The target was a RidA family protein from Parasphingopyxis.

Target sequence: MHLERVHVSDDAERQLGFSQAVKVGETLWVSGAVSWDENLNPLHVGDMVGQMRQIYGALGELLKRFDRGMDAIVKETVFATDLDLALKNTEVRRDFFPDDKFPASTWVEVKRLAHPDLLLEVEIVAQL

Starting nanobody (VHH), numbered sequentially along the chain: EVQLVESGGGLVQAGGSLRLSCVASGITLSSHFMAWYRQPPGNERDWVATIWSELTVYADSVKGRFTVSRDNAKNTLYLQMNSLEPEDTATYYCWDNKNNIWGQGTLVTVSS

All structures and outcomes here were computed, not measured.

## Candidate 1: Ala35→Val

Ala35→Val in the binder's CDR1 was expected to weaken binding relative to the starting design. Alanine had only grazed target Gln15, and the valine variant could not be placed reliably. A branched side chain may have crowded that spot.

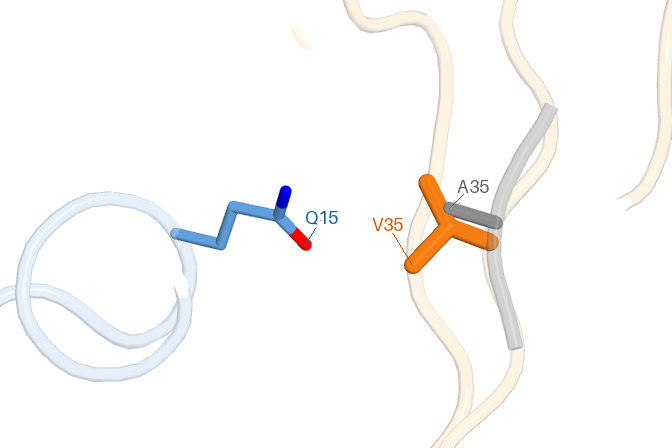
Ala35→Val beside target Gln15, with the old side chain gray, the new one orange and the target blue. These views use one predicted model apiece and draw its polar contacts as dashes; some don't hold up in repeat predictions, and the text doesn't count them.

## Candidate 2: Leu55→Phe, Asn97→His

After Leu55→Phe in CDR2 and Asn97→His in CDR3, predicted affinity was far lower. Leu55 had brushed target Leu16, while Asn97 had packed against target Asn39 and hydrogen-bonded to its backbone. No dependable pose emerged, and neither mutation could be blamed alone.

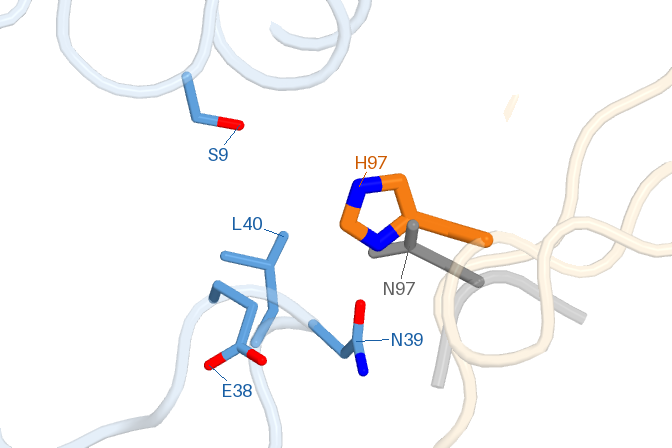
Asn97→His near target Glu38, Asn39 and Leu40.

## Candidate 3: Ser53→Gly, Glu54→Tyr, Leu55→Trp

Ser53→Gly, Glu54→Tyr and Leu55→Trp, all in CDR2, seemed to help predicted binding. Glycine gave up serine's packing against target His115. Tyrosine traded a salt bridge with target Arg112 for packing across Arg112, Ala114, His115 and Pro116, plus a backbone-to-backbone hydrogen bond with Ala114. Tryptophan lay against target Leu16 and Phe18.

Broader aromatic coverage plausibly outweighed the losses, which included some CDR3 contacts with target Asn39. This candidate became the incumbent.

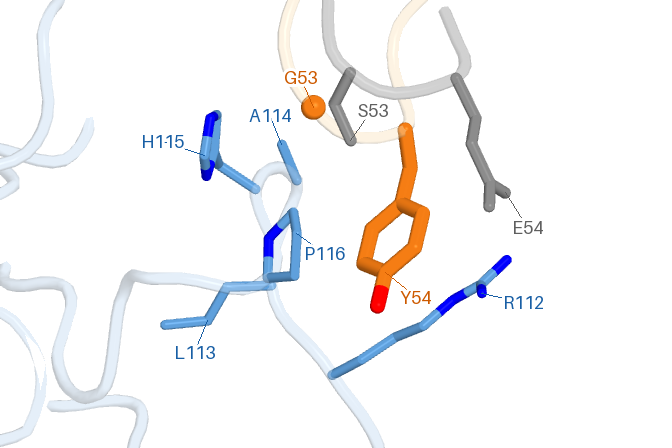
Glu54→Tyr and Ser53→Gly along target Arg112 through Pro116.

## Candidate 4: Trp52→Phe, Tyr54→Arg, Asn97→His

In the Trp52→Phe, Tyr54→Arg and Asn97→His variant, the binder's modelled hold was far weaker, with no trustworthy pose. Trp52 had contacted target Trp36, Leu40, Ala114, His115 and Leu118, and hydrogen-bonded to the Leu40 backbone. Phenylalanine lacks tryptophan's ring NH donor, and arginine may have repelled target Arg112, but these effects were not separated.

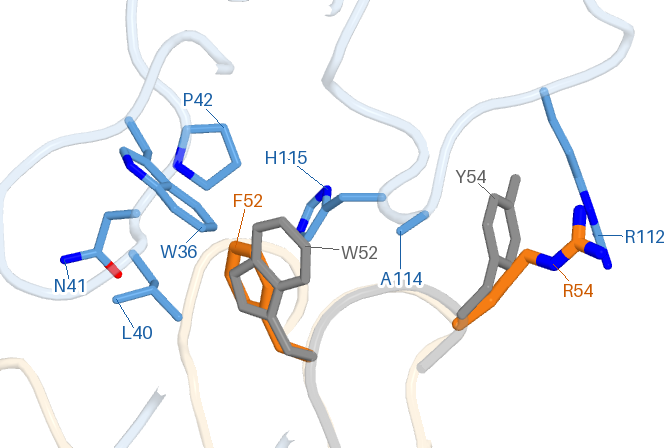
Trp52→Phe and Tyr54→Arg, overlaid on the earlier pose, near target Trp36, Leu40 and Arg112.

## Candidate 5: Ser30→Gln, Asn97→Asp

Ser30→Gln with Asn97→Asp was expected to weaken binding greatly. Ser30 in CDR1 had made no lasting contact, and the new pose was uncertain. A negative charge at binder position 97 may have suited the neighbourhood of target Asp11 and Glu38 poorly.

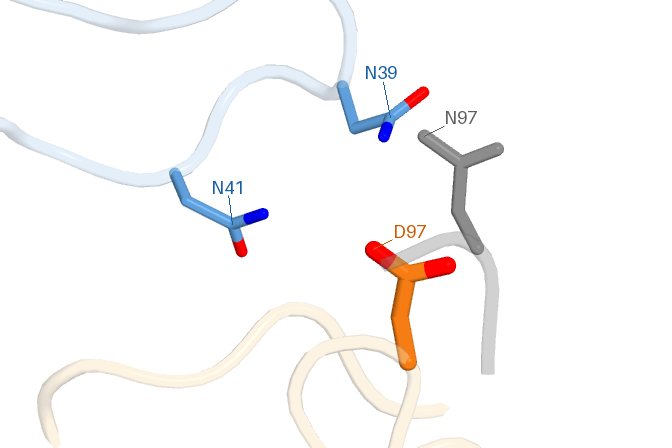
Asn97→Asp beside target Asn39 and Asn41.

## Candidate 6: Leu29→Ile, Val57→Asn

After Leu29→Ile and Val57→Asn, predicted affinity was higher, and both were kept. Position 29 in CDR1 made no steady contact either way. In CDR2, valine's packing against target Leu16 gave way to a hydrogen bond from asparagine to the target's Gln15 backbone, while binder Thr50 and Trp52 picked up Leu16 contacts. That made Asn57 the likelier contributor, though it was never tested alone.

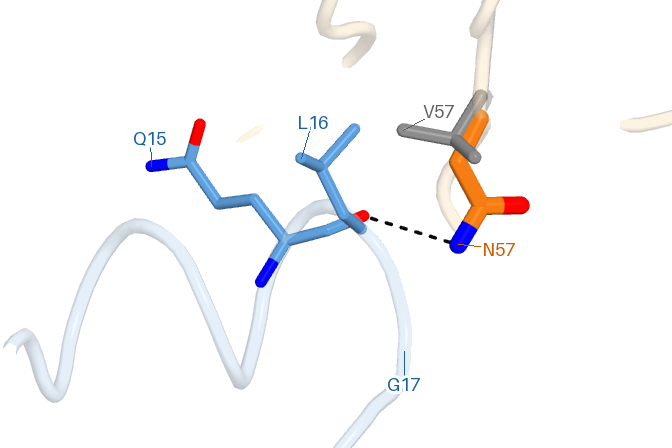
Val57→Asn beside target Gln15, Leu16 and Gly17.

## Candidate 7: Ser31→Trp

Ser31→Trp in CDR1 seemed binding-neutral in the prediction, so the incumbent stayed. The backbone hydrogen bond to target His115 persisted, and the ring added packing against His115 and Pro116 without evident benefit.

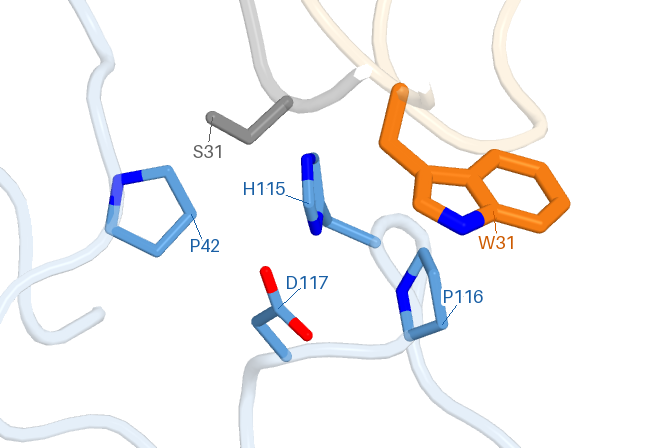
Ser31→Trp near target His115, Pro116 and Asp117.

## Candidate 8: Ala35→Gln, Thr50→His, Gly53→Val

In the Ala35→Gln, Thr50→His and Gly53→Val variant, the computed hold was far weaker. Thr50 in CDR2 had hydrogen-bonded to target Gln15 and packed against Gln15 and Leu16. All three replacements added bulk near the target, suggesting crowding, but there was no reliable pose to check.

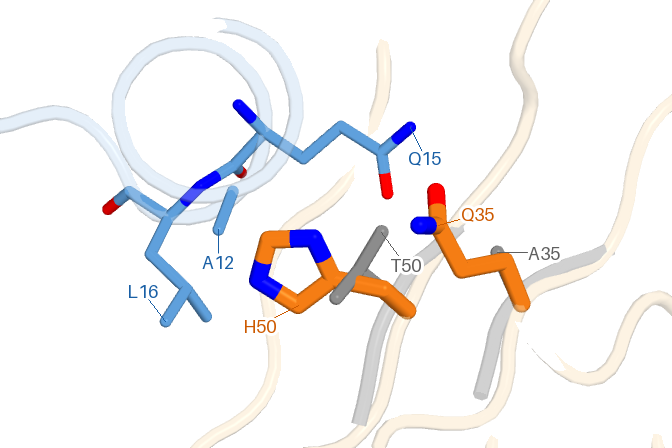
Thr50→His and Ala35→Gln, overlaid on the earlier pose, near target Ala12, Gln15 and Leu16.

## Candidate 9: Trp55→Leu

Trp55→Leu was expected to leave binding about as it was, and tryptophan stayed. Leucine still touched target Leu16 but no longer reached Phe18. This reversion suggested that candidate 3 had owed more to Gly53, Tyr54 or both.

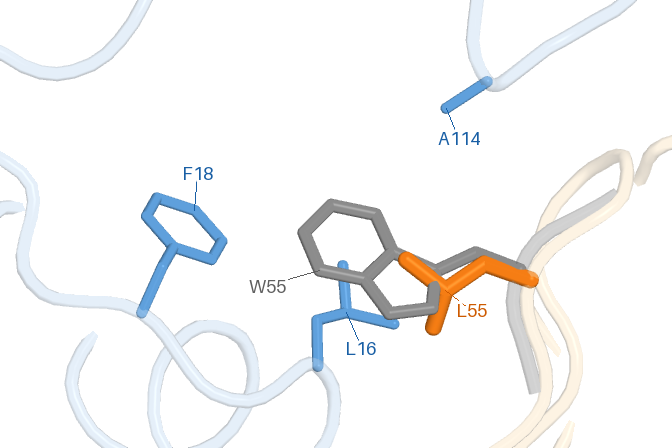
Trp55→Leu near target Leu16, Phe18 and Ala114.

## Candidate 10: Asn97→Arg

After Asn97→Arg, predicted affinity was higher. Asparagine had offered only a hydrogen bond to the backbone of target Asn39. Arginine hydrogen-bonded to and packed against Asn39, and also formed a salt bridge with target Asp11. Its length and charged tip probably let it engage both loop and helix. Arg97 joined the incumbent.

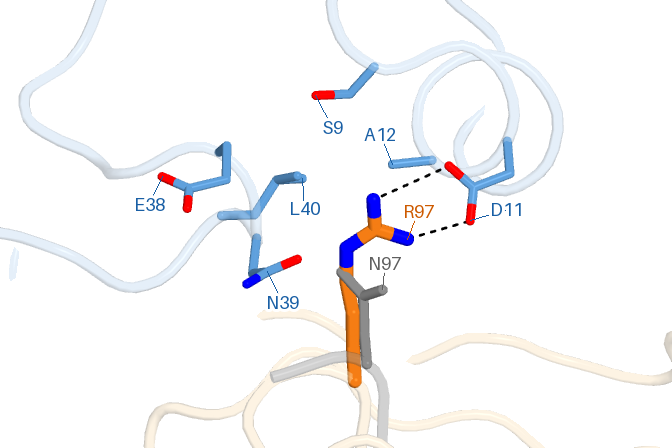
Asn97→Arg near target Asp11, Glu38 and Asn39.

## Candidate 11: His32→Leu, Phe33→Leu, Gly53→Val

His32→Leu, Phe33→Leu and Gly53→Val seemed to hurt predicted binding badly, leaving no credible pose. In CDR1, His32 had skimmed target Asn41, while Phe33 had rested against target Ala12, Gln15, Leu16 and Leu40. Gly53 had lain beside target Ala114 through Pro116, where valine may have fitted poorly.

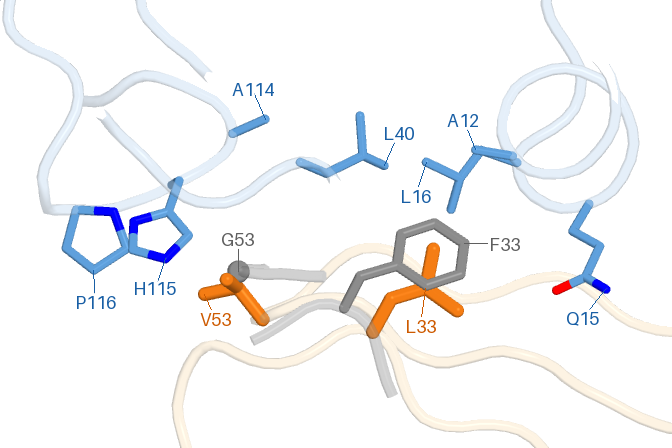
Phe33→Leu and Gly53→Val with target Gln15, Leu40, Ala114 and His115.

## Candidate 12: Ser31→Ala, Gly53→Val, Asn57→Lys

In the Ser31→Ala, Gly53→Val and Asn57→Lys variant, the modelled hold was far weaker and the placement unresolved. Ser31 had bonded to target His115 through its backbone, which alanine could also do. Suspicion therefore fell on Val53, or on losing Asn57's bond to target Gln15.

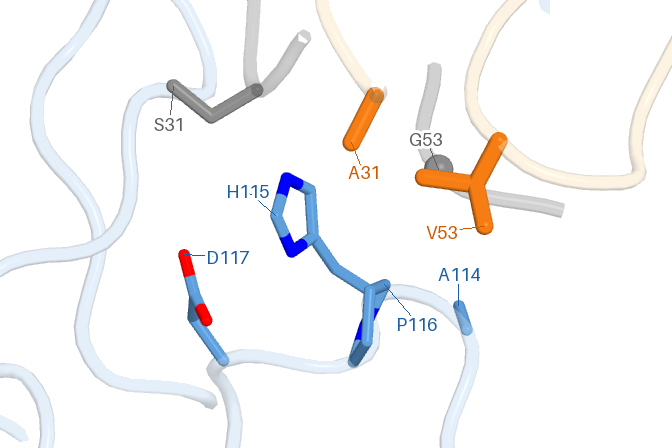
Gly53→Val and Ser31→Ala near target Ala114 through Asp117.

## Candidate 13: Phe33→Leu

Phe33→Leu alone was expected to leave binding roughly unchanged, and was not adopted. Leucine kept only the packing against target Leu40, so the ring's helix contacts appeared dispensable. This mutation by itself therefore did not explain candidate 11.

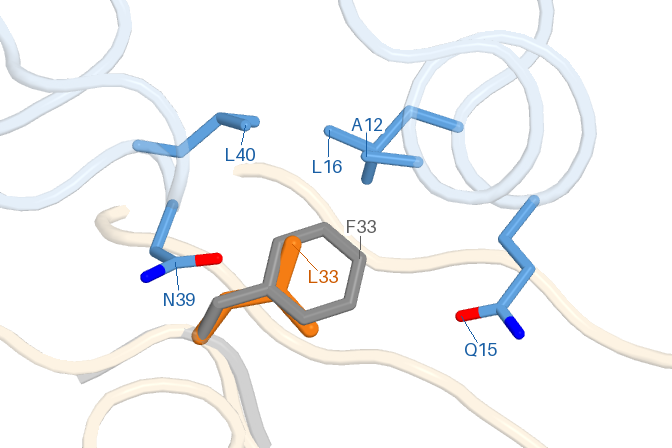
Phe33→Leu near target Ala12, Gln15, Leu16 and Leu40.

## Candidate 14: Arg97→His

After Arg97→His, predicted affinity was lower. Histidine still packed against target Asn39 but lost the hydrogen bond to it and the Asp11 salt bridge, as might be expected of a shorter, mostly neutral side chain. Binder Trp55 also lost a hydrogen bond to the target's Leu16 backbone.

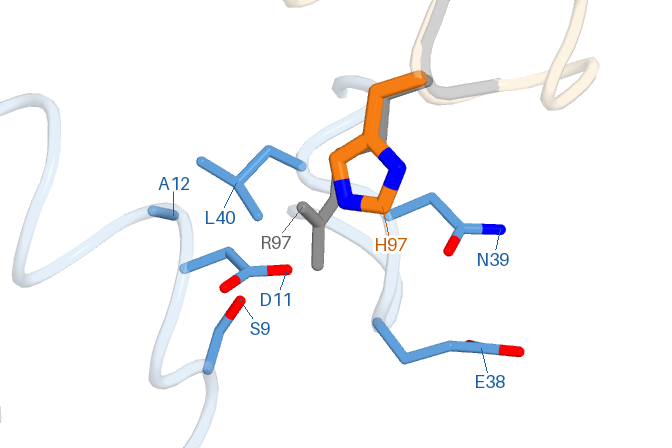
Arg97→His near target Asp11 and Asn39.

## Candidate 15: Phe33→Trp

Phe33→Trp seemed to hurt predicted binding. Tryptophan touched the same target residues as phenylalanine, but binder Thr50 stopped packing against target Gln15 and Leu16, and binder Trp52 against target Leu40. The larger ring may have displaced its neighbours.

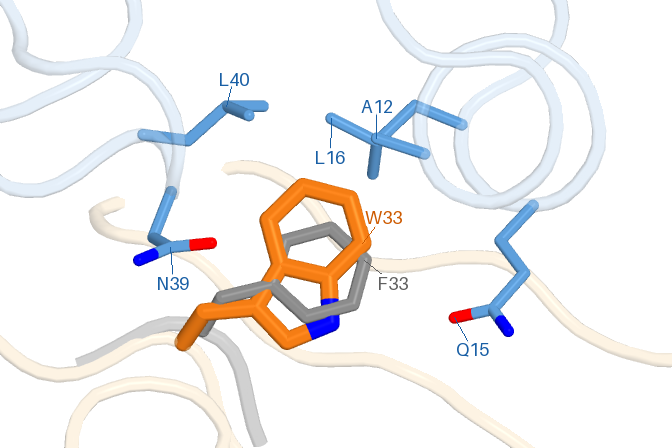
Phe33→Trp near target Ala12, Gln15, Leu16 and Leu40.

## Candidate 16: Thr50→Ala, Gly53→Gln, Arg97→Lys

In the Thr50→Ala, Gly53→Gln and Arg97→Lys variant, the computed hold was far weaker. Alanine lost the hydrogen bond to target Gln15, and lysine, despite its charge, made no salt bridge with target Asp11. Glutamine gained packing against target Ala114 and His115, but binder Ser31 and Trp47 lost their hydrogen bonds to the target. No single mutation could be assigned the damage.

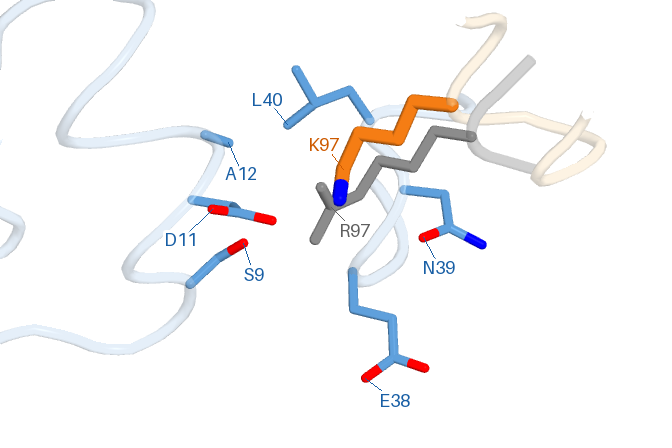
Arg97→Lys near target Asp11, Glu38 and Asn39.

## What the predictions favored

Candidate 10 was the best overall, predicted to bind far better than the start and with a confidently modelled interface. It carried Leu29→Ile, Ser53→Gly, Glu54→Tyr, Leu55→Trp, Val57→Asn and Asn97→Arg.

Final sequence: EVQLVESGGGLVQAGGSLRLSCVASGITISSHFMAWYRQPPGNERDWVATIWGYWTNYADSVKGRFTVSRDNAKNTLYLQMNSLEPEDTATYYCWDRKNNIWGQGTLVTVSS

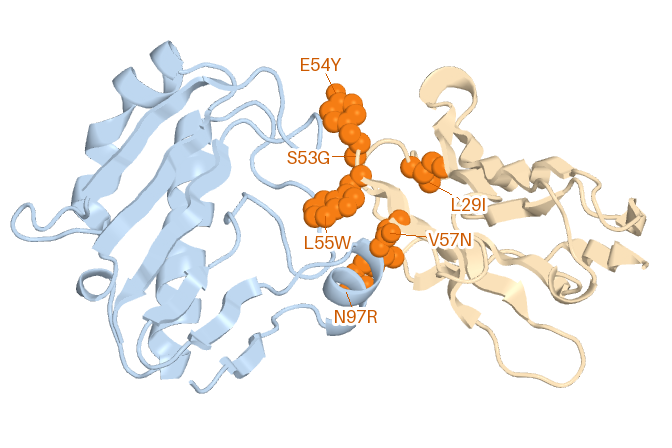
The final complex, with the target pale blue, the binder pale orange and side chains changed from the start as orange spheres.

The predictions favored an aromatic CDR2, with Trp52 against target Leu16, Trp36, Leu40 and Leu118, and Gly53 and Tyr54 along target Arg112 through Pro116. They favored hydrogen-bonding partners around target Gln15, supplied by framework Tyr37 and Trp47 and by CDR2 Thr50 and Asn57. At binder position 97, arginine reaching target Asp11 and Asn39 beat both asparagine and histidine.

Elsewhere on the binder, position 31 accepted serine or tryptophan, 33 phenylalanine or leucine, and 55 tryptophan or leucine. The predictions argued against Val35 and Trp33. On the weaker evidence of combined mutations, they also discouraged replacing Thr50 or Trp52, enlarging Gly53, or placing aspartate or lysine at position 97.